Q: The target is the molybdopterin synthase sulfur carrier subunit from Pseudomonadota.

Target sequence: MLQVDLSFDLQHFSHGLESLQIEAATVRELLEKLDIRFPGLSAKIQKDMAVTINGVIYEDALLEPIEDGSEIYFIPKISGG

Starting antibody Fv, numbered sequentially along each chain: VH: QVQLVESGGGLVKPGGSLRLSCAASGFTLGNAWVSWVRQAPGKGLEWVGRILKKSNGFTTDYAAPVKGRFTFSRDDSKNTLYLQMSSLKTEDTALYYCTTYEAGKLEDEPPEEYWGQGTLVTVSS VL: DIQMTQSPSSLSASVGDRVTITCRASQSISRALNWYQQKPGKAPKFLIYAASYLQGGVPSRFRGSGSGTDFTLTISSLQPEDFATYYCQQFFDYTWTFGQGTKVEIK

The predicted pose of the binder on its target:
């Protein structure tokens, strides 16, 4: 089980849910499962957010593996011009 | 176990004011998104507005026909949300429901939504 | 606001019939659409979440499908308890608007 924390900007899509527990082995699988539950969430994350896995920031993370028990949260992407 | 009870409906003249209550038992209202939905006699459902939960700063949204005339307020000690209605019009005549929505915290947990029985507001001369 | 248009506004059907109700959004809403059932004198009942997921206790004869702008609710074999008004609701934006309703009546 992953602990996934949703920032305020994402909570519109999660209908106020601040965190959830979900199983996924990669960031892609995680985003797919999130979007099934919360239509539009994956698109918002991919457009505007970087993925943090256990405190490590991944801006292009879709294939990154995720260890069971990881903490996941999202932060705004750095504008790269 | 979860219950929502609306109250405060009644007969009021156009231009008047009325305060509806949504009292909850079995959960804490400040921990859920709460919406008001109304239904004119013999008509369909109409979304009226929503207040987000405490962690969302209790942000509010209103439907265009009621914006500026309806406002939310709350009393946490009574676990009650209020809908203050002012400048009432005959087209505001409806049964007013409050509803709560709570997304599941676990992967397989569906969202839960609860409805009250409604309180009738009649705006008539 | 995103407008939701249901079709038909009403229909007559017999027990055992297959019933199909459609809902069209004025813009793409992905799968952000709920379905409700309402019987006279009762509060609406939450039927389907996010286009296709049945809520607990909803009979398997109910089925939702669609994405984007076009959605359907199908009742595969209408039962006496299914005579009701059905509403779609979008939850794509900050205003969660309903369709106008489809009344299903006994023939």
């Amino acid at each position: 089980m992953l602990q996934v924390d949703l920032s305020f900007d994402l909570q519109h899509f999660s209908h106020g849910l601040e965190s959830l527990q979900i199983e996924a082995a990669t960031v892609r699988e995680l985003l797919e499962k999130l979007d099934i539950r919360f239509p539009g969430l994956s698109a918002k994350i991919q457009k505007d957010m970087a993925v943090t896995i256990n405190g490590v920031i991944y801006e292009d993370a879709l294939l990154e593996p995720i260890e069971d028990g990881s903490e996941i949260y999202f932060i705004p992407k750095i504008s790269g011009g | 176990q979860v219950q929502l009870v609306e109250s405060g409906g009644g007969l009021v003249k156009p231009g008047g004011s009325l305060r509806l209550s949504c009292a909850a038992s079995g959960f804490t209202l400040g921990n859920a998104w709460v919406s008001w939905v109304r239904q004119a006699p013999g008509k369909g459902l109409e979304w009226v507005g929503r207040i987000l939960k405490k962690s969302n700063g209790f942000t509010t949204d209103y439907a265009a026909p009621v914006k500026g005339r309806f406002t939310f307020s709350r009393d946490d000690s009574k676990n009650t949300l209020y809908l203050q209605m002012s400048s009432l019009k005959t087209e505001d005549t409806a049964l007013y429901y409050c509803t709560t929505y709570e997304a599941g915290k676990l992967e397989d947990e569906p969202p839960e939504e609860y409805w009250g029985q409604g309180t009738l507001v009649t705006v008539s001369s | 606001d995103i407008q939701m248009t249901q079709s038909p506004s009403s229909l007559s059907a017999s027990v055992g019939d297959r019933v199909t109700i459609t809902c069209r959004a004025s813009q793409s809403i992905s799968r952000a659409l709920n379905w409700y059932q309402q019987k006279p004198g009762k509060a609406p009942k939450f039927l389907i979440y996010a286009a296709s997921y049945l809520q607990g206790g909803v009979p398997s004869r109910f089925r939702g499908s669609g994405s984007g702008t076009d959605f359907t609710l199908t009742i595969s074999s209408l039962q006496p308890e299914d005579f009701a008004t059905y509403y779609c609701q979008q939850f794509f934006d900050y205003t969660w608007t309903f369709g106008q309703g489809t009344k299903v009546e006994i023939k």

A: The structures and binding changes here are all computed predictions, not experimental observations.

Q: Light framework residue Tyr49 rests against target Arg37 and hydrogen-bonds to its backbone. Does swapping it to Pro strengthen or weaken the complex?

A: Neither, by prediction. Pro keeps no steady target contact, so Tyr's contacts appear dispensable. The starting sequence remains the working design.

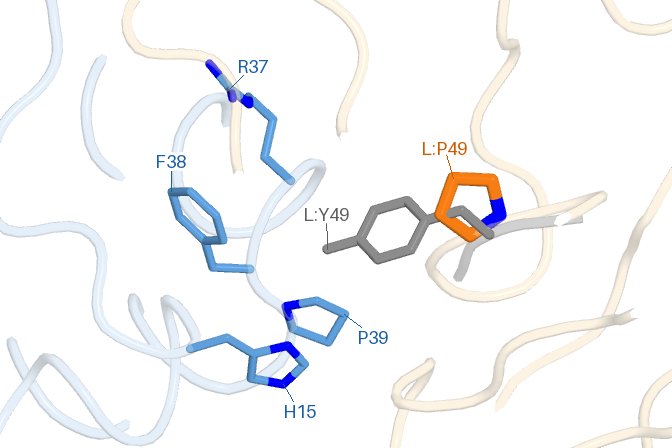
Light Tyr49 to Pro near target His15, Arg37, Phe38 and Pro39, with the old side chain gray, the new one orange and the target blue. In every panel, a dashed line is a polar contact in that particular model; the text follows the consensus of the predictions, so the two can differ.

Q: Heavy Ser55, in CDR-H2, hydrogen-bonds to target Glu18. Would Ser55 to Ile compromise the antibody's hold?

A: Yes, the predicted hold loosens, and the swap is dropped. No reliable pose emerges, but Ile lacks the hydroxyl that bond needs.

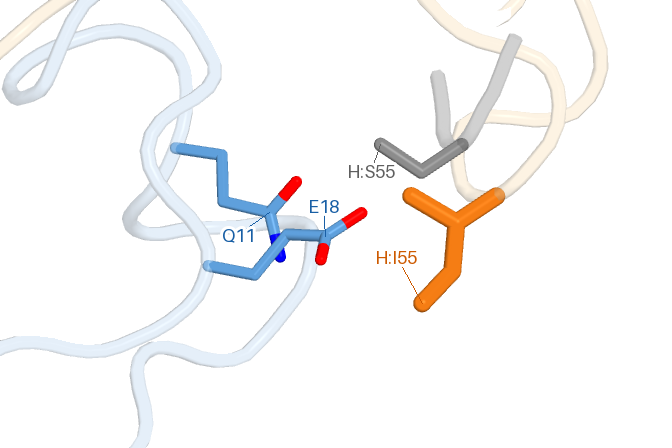
Heavy Ser55 to Ile near target Gln11 and Glu18.

Q: Heavy Asn56 lies against target Phe8 and hydrogen-bonds to target Gln11. Does Asn56 to Val make a better or worse binder?

A: A far worse one, computationally, so Asn stays. The pose is uncertain, though losing the amide that pairs with Gln11 is a plausible cause.

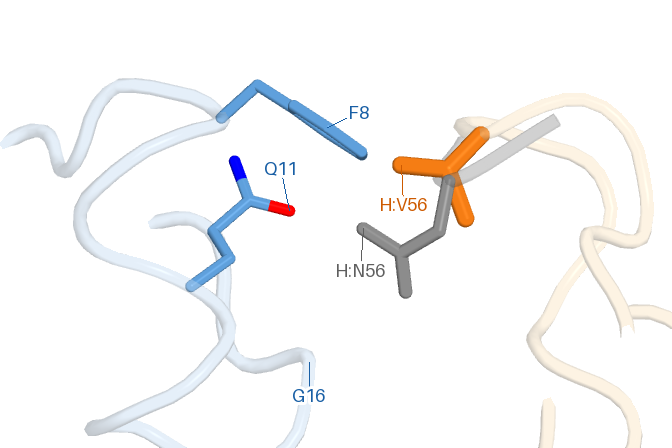
Heavy Asn56 to Val, laid onto the earlier pose, near target Phe8, Gln11 and Gly16.

Q: Does heavy Ser55 to Leu, replacing the partner of target Glu18, strengthen or weaken the complex?

A: It is predicted to weaken it, again without a dependable pose. Ser stays. Both Ile and Leu put hydrophobic bulk beside a carboxylate, which probably prefers a small polar neighbor.

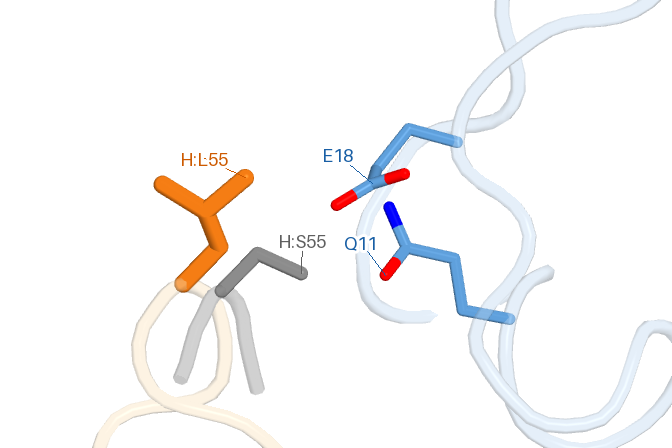
Heavy Ser55 to Leu near target Gln11 and Glu18.

Q: Light Ala32, in CDR-L1, just grazes target Pro39. Would Ala32 to Leu compromise the hold?

A: Yes, the modelled hold weakens, so Ala stays. The pose is unresolved, but there may be too little room for Leu.

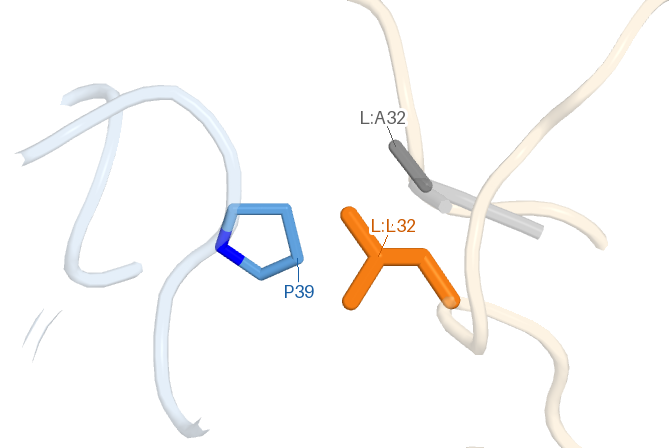
Light Ala32 to Leu near target Pro39.

Q: Heavy Ala103, in CDR-H3, touches target Leu17 and Phe38. Is the binder better or worse with Met there?

A: Better, by prediction, and Met joins the working design. It keeps those contacts and reaches target Arg37, its flexible chain probably filling a hydrophobic patch more fully. Heavy Glu109 also gains a backbone hydrogen bond to Arg37, and light Arg31 meets target Ile36.

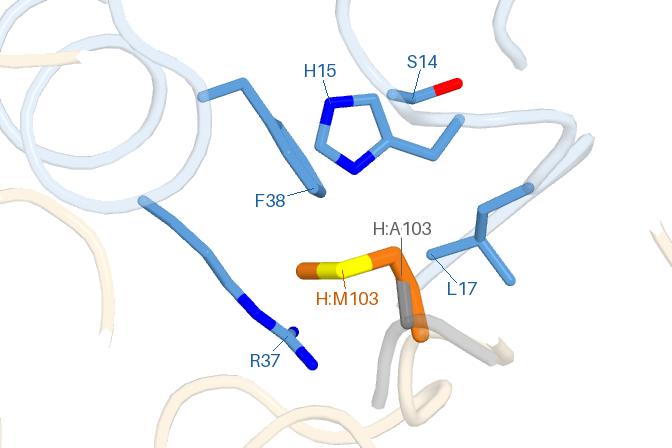
Heavy Ala103 to Met near target Leu17, Arg37 and Phe38.

Q: Heavy Leu106 leans on target Gln21, and its backbone hydrogen-bonds to target Arg37. Does Leu106 to Val strengthen or weaken the complex?

A: Neither, in the prediction, so Leu stays. Val loses the Gln21 contact but keeps the backbone bond, suggesting the main chain matters more here.

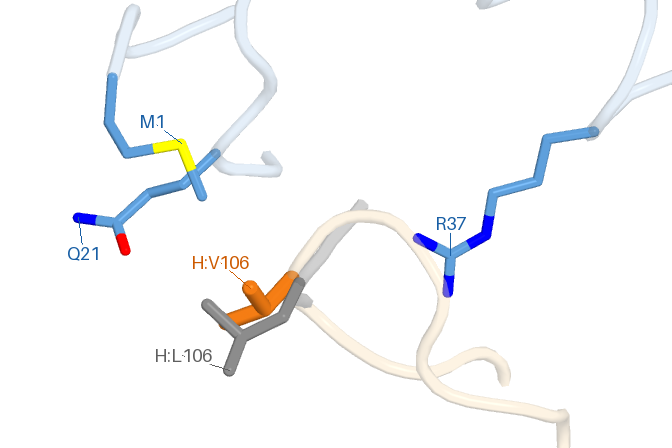
Heavy Leu106 to Val near target Met1, Gln21 and Arg37.

Q: Light Phe91, in CDR-L3, sits against target His15 and Pro39. Would Phe91 to Met compromise the hold?

A: Unlikely; the computed hold is about the same, and Phe stays. Met touches His15 and adds a backbone hydrogen bond to it, perhaps offsetting the loss of the Pro39 contact and of light Tyr49's bond to target Arg37.

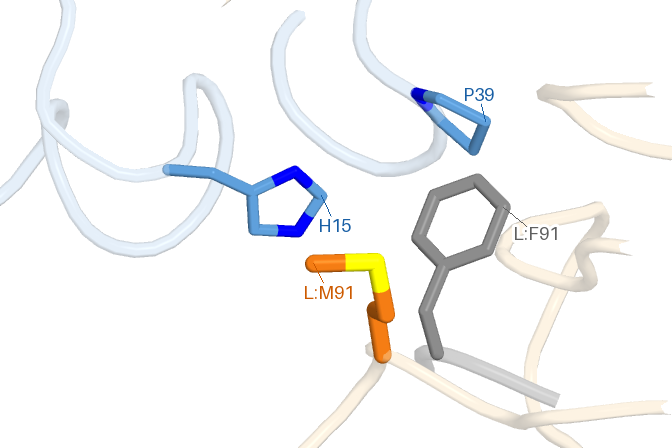
Light Phe91 to Met near target His15 and Pro39.

Q: Heavy Tyr101, in CDR-H3, also touches target His15. Does Tyr101 to Leu give a better or worse binder?

A: A better predicted binder, so Leu is carried forward. It still touches His15, and now heavy Met103 does too. The smaller side chain may let both settle around the ring.

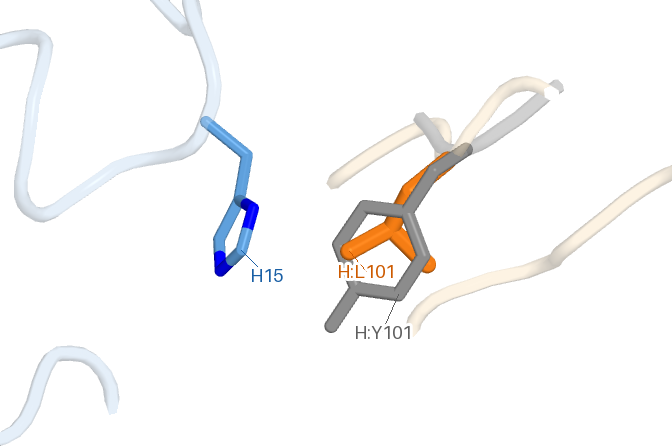
Heavy Tyr101 to Leu near target His15.

Q: Light Phe92 hydrogen-bonds through its backbone to target His12. Does Phe92 to Trp strengthen or weaken the complex?

A: It strengthens the modelled complex and enters the working design. The bond persists, and the larger ring reaches target Gly40, whose lack of a side chain probably allows close packing.

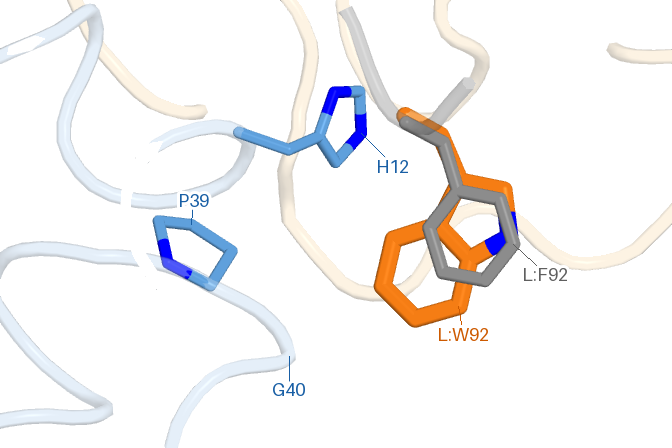
Light Phe92 to Trp near target His12, Pro39 and Gly40.

Q: Next come heavy Leu52 to Trp and Leu106 to Phe, with light Ser30 to Lys and Phe91 to Gln. On the target, Leu52 touches Phe8, Leu106 meets Gln21 and Arg37, Ser30 skims Pro39 and Gly40, and Phe91 contacts His15 and Pro39. Would this set compromise the hold?

A: Yes, severely in the prediction, and none is kept. Trp52 trades Phe8 for target His12, His15 and Gly16, while heavy Trp33 loses target Gln11 and His12, hinting at crowding. Phe106 keeps Leu's contacts, Lys30 brushes target Ala43, and Gln91 hydrogen-bonds to His15 but leaves Pro39. Heavy Glu107 loses its backbone bond to Arg37. No single swap can be blamed.

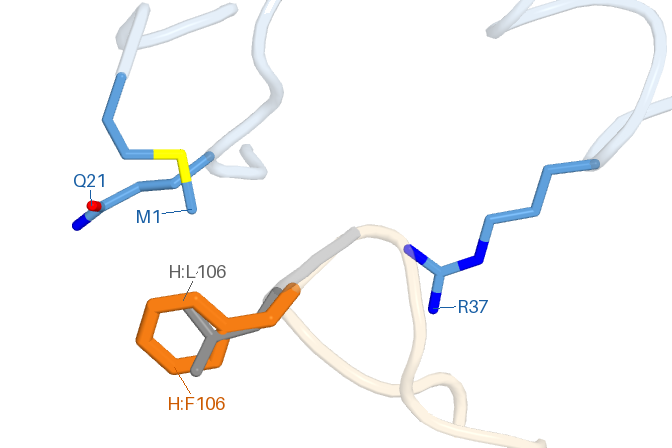
Heavy Leu106 to Phe near target Met1, Gln21 and Arg37.

Q: Is the binder better or worse if light Ala32, at the edge of target Pro39, becomes His?

A: It is predicted to be much worse, so Ala remains. His presses on Pro39 and hydrogen-bonds to its backbone, and heavy Glu107 gains packing against target Lys33, but light Trp92 loses target Gly40. As with Leu, bulk here probably disturbs the fit.

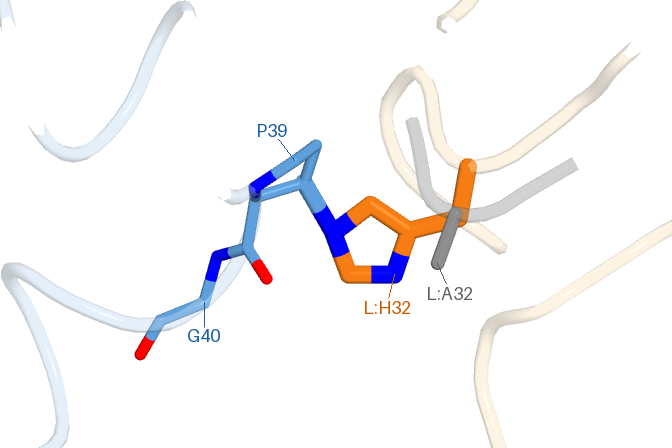
Light Ala32 to His near target Pro39 and Gly40.

Q: Consider heavy Ala32 to Val, Lys105 to Glu and Leu106 to Arg, with light Phe91 to Trp. Heavy Ala32 has no steady contact, Lys105 pairs backbones with target Gln21, Leu106 meets target Gln21 and Arg37, and Phe91 touches target His15 and Pro39. Do they strengthen or weaken the complex?

A: They strengthen it, by prediction, and all join the working design. Val32 stays clear of the target, while Glu105 and Arg106 keep their backbone bonds, though Arg106 no longer rests on Gln21. Trp91 retains Phe's contacts and adds a backbone bond to target His12, and light Tyr49 gains a hydrogen bond to His15. A snugger fit around His15 may help, but the credit cannot be divided.

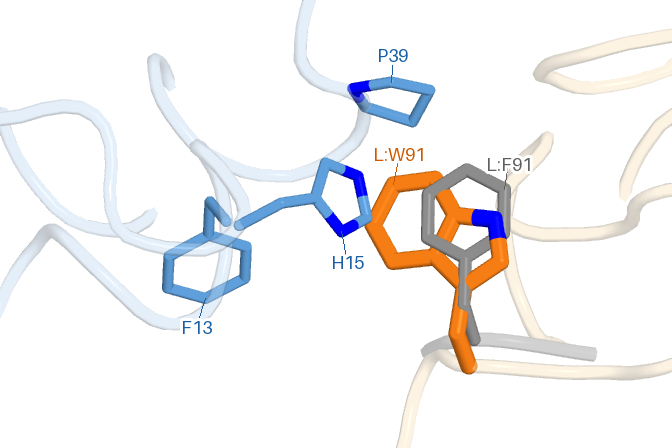
Light Phe91 to Trp near target Phe13, His15 and Pro39.

Q: Now heavy Asn56 to Ser, Gly104 to Thr and Glu105 to Asp, with light Asp93 to Tyr. On the target, Asn56 engages Phe8 and Gln11, the Gly104 and Glu105 backbones bond to Arg37 and Gln21 respectively, and Asp93 grazes His12. Would these compromise the hold?

A: Yes, the computed hold is far weaker, and all are dropped. Ser56 keeps Phe8 but loses Gln11. Asp105 leaves Gln21 for target Leu20, and heavy Glu107 loses its bonds to target Gln21 and Glu23 and its salt bridge with target Lys33. Thr104 adds a bond to Arg37, light Trp96 gains target His15, and Tyr93 still only grazes His12. CDR-H3 seems to slip from the target's strand, though no swap is isolated as the cause.

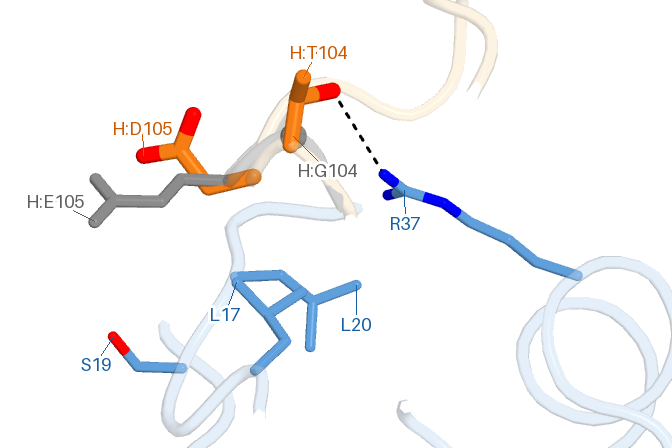
Heavy Glu105 to Asp and Gly104 to Thr near target Leu17, Ser19, Leu20 and Arg37.

Q: Does changing only light Asp93, on the fringe of target His12, to Ser make a better or worse binder?

A: Neither; predicted binding is comparable, and Asp stays. Ser makes equally faint contact, so this side chain probably contributes little.

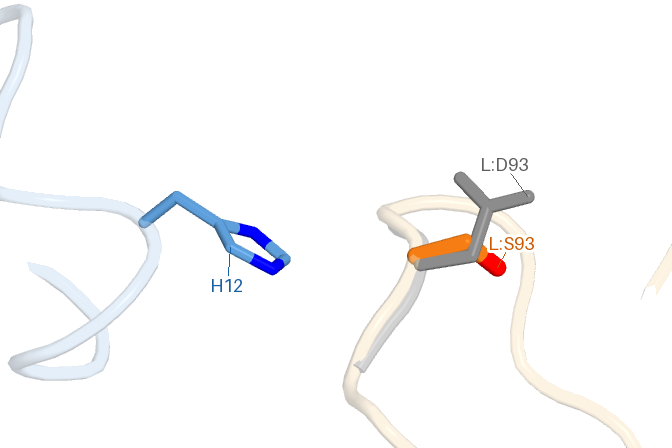
Light Asp93 to Ser near target His12.

Q: Light Arg31 hydrogen-bonds to the backbones of target Asp35 and Ile36, forms a salt bridge with Asp35 and touches target Pro39. Does Arg31 to Lys strengthen or weaken the complex?

A: Neither, as modelled, so Arg stays. Lys keeps only the Pro39 contact, and the contacts don't explain why that costs so little.

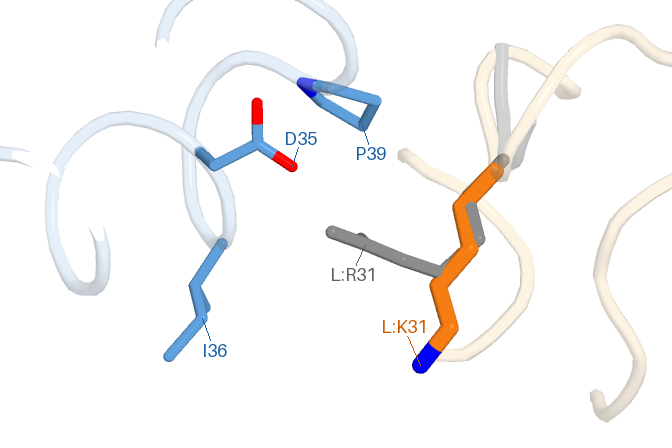
Light Arg31 to Lys near target Asp35, Ile36 and Pro39.

Q: Which design comes out best?

A: The one with heavy Val32, Leu101, Met103, Glu105 and Arg106, and light Trp91 and Trp92. It is predicted to bind far better than the start, with a confidently modelled interface.

Final sequence: VH: QVQLVESGGGLVKPGGSLRLSCAASGFTLGNVWVSWVRQAPGKGLEWVGRILKKSNGFTTDYAAPVKGRFTFSRDDSKNTLYLQMSSLKTEDTALYYCTTLEMGEREDEPPEEYWGQGTLVTVSS VL: DIQMTQSPSSLSASVGDRVTITCRASQSISRALNWYQQKPGKAPKFLIYAASYLQGGVPSRFRGSGSGTDFTLTISSLQPEDFATYYCQQWWDYTWTFGQGTKVEIK

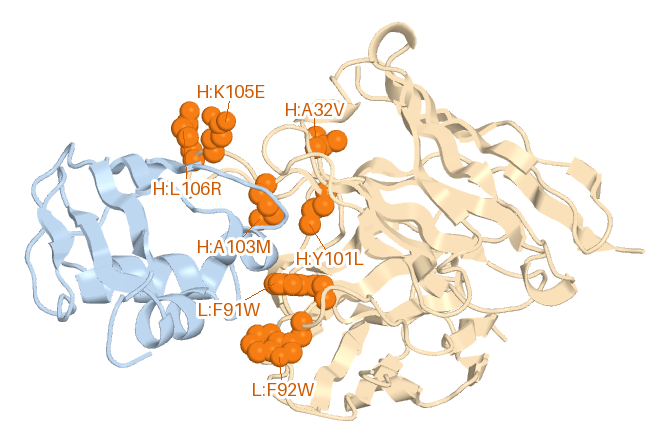
The final complex, with the target pale blue, the antibody pale orange and the changed side chains as orange spheres.

Q: What does this target want from a binder?

A: The predictions favor hydrophobic packing around target His15, Leu17, Phe38, Pro39 and Gly40: Leu at heavy 101, Met at heavy 103 and Trp at light 92. Trp also suits light 91, though it appears only alongside other swaps. They favor keeping small polar residues at heavy 55 and 56, Ser for target Glu18 and Asn for target Gln11.

Heavy 104 to 107 appears to anchor CDR-H3 through backbone bonds to target Gln21 and Arg37, with heavy Glu107 supplying a negative charge for target Lys33. Heavy 106 and light 31, 49 and 93 tolerate some change. The predictions argue against hydrophobic replacements at heavy 55 and 56, bulk at light 32, and combinations that pull CDR-H3 off the strand, even when they add a hydrogen bond elsewhere.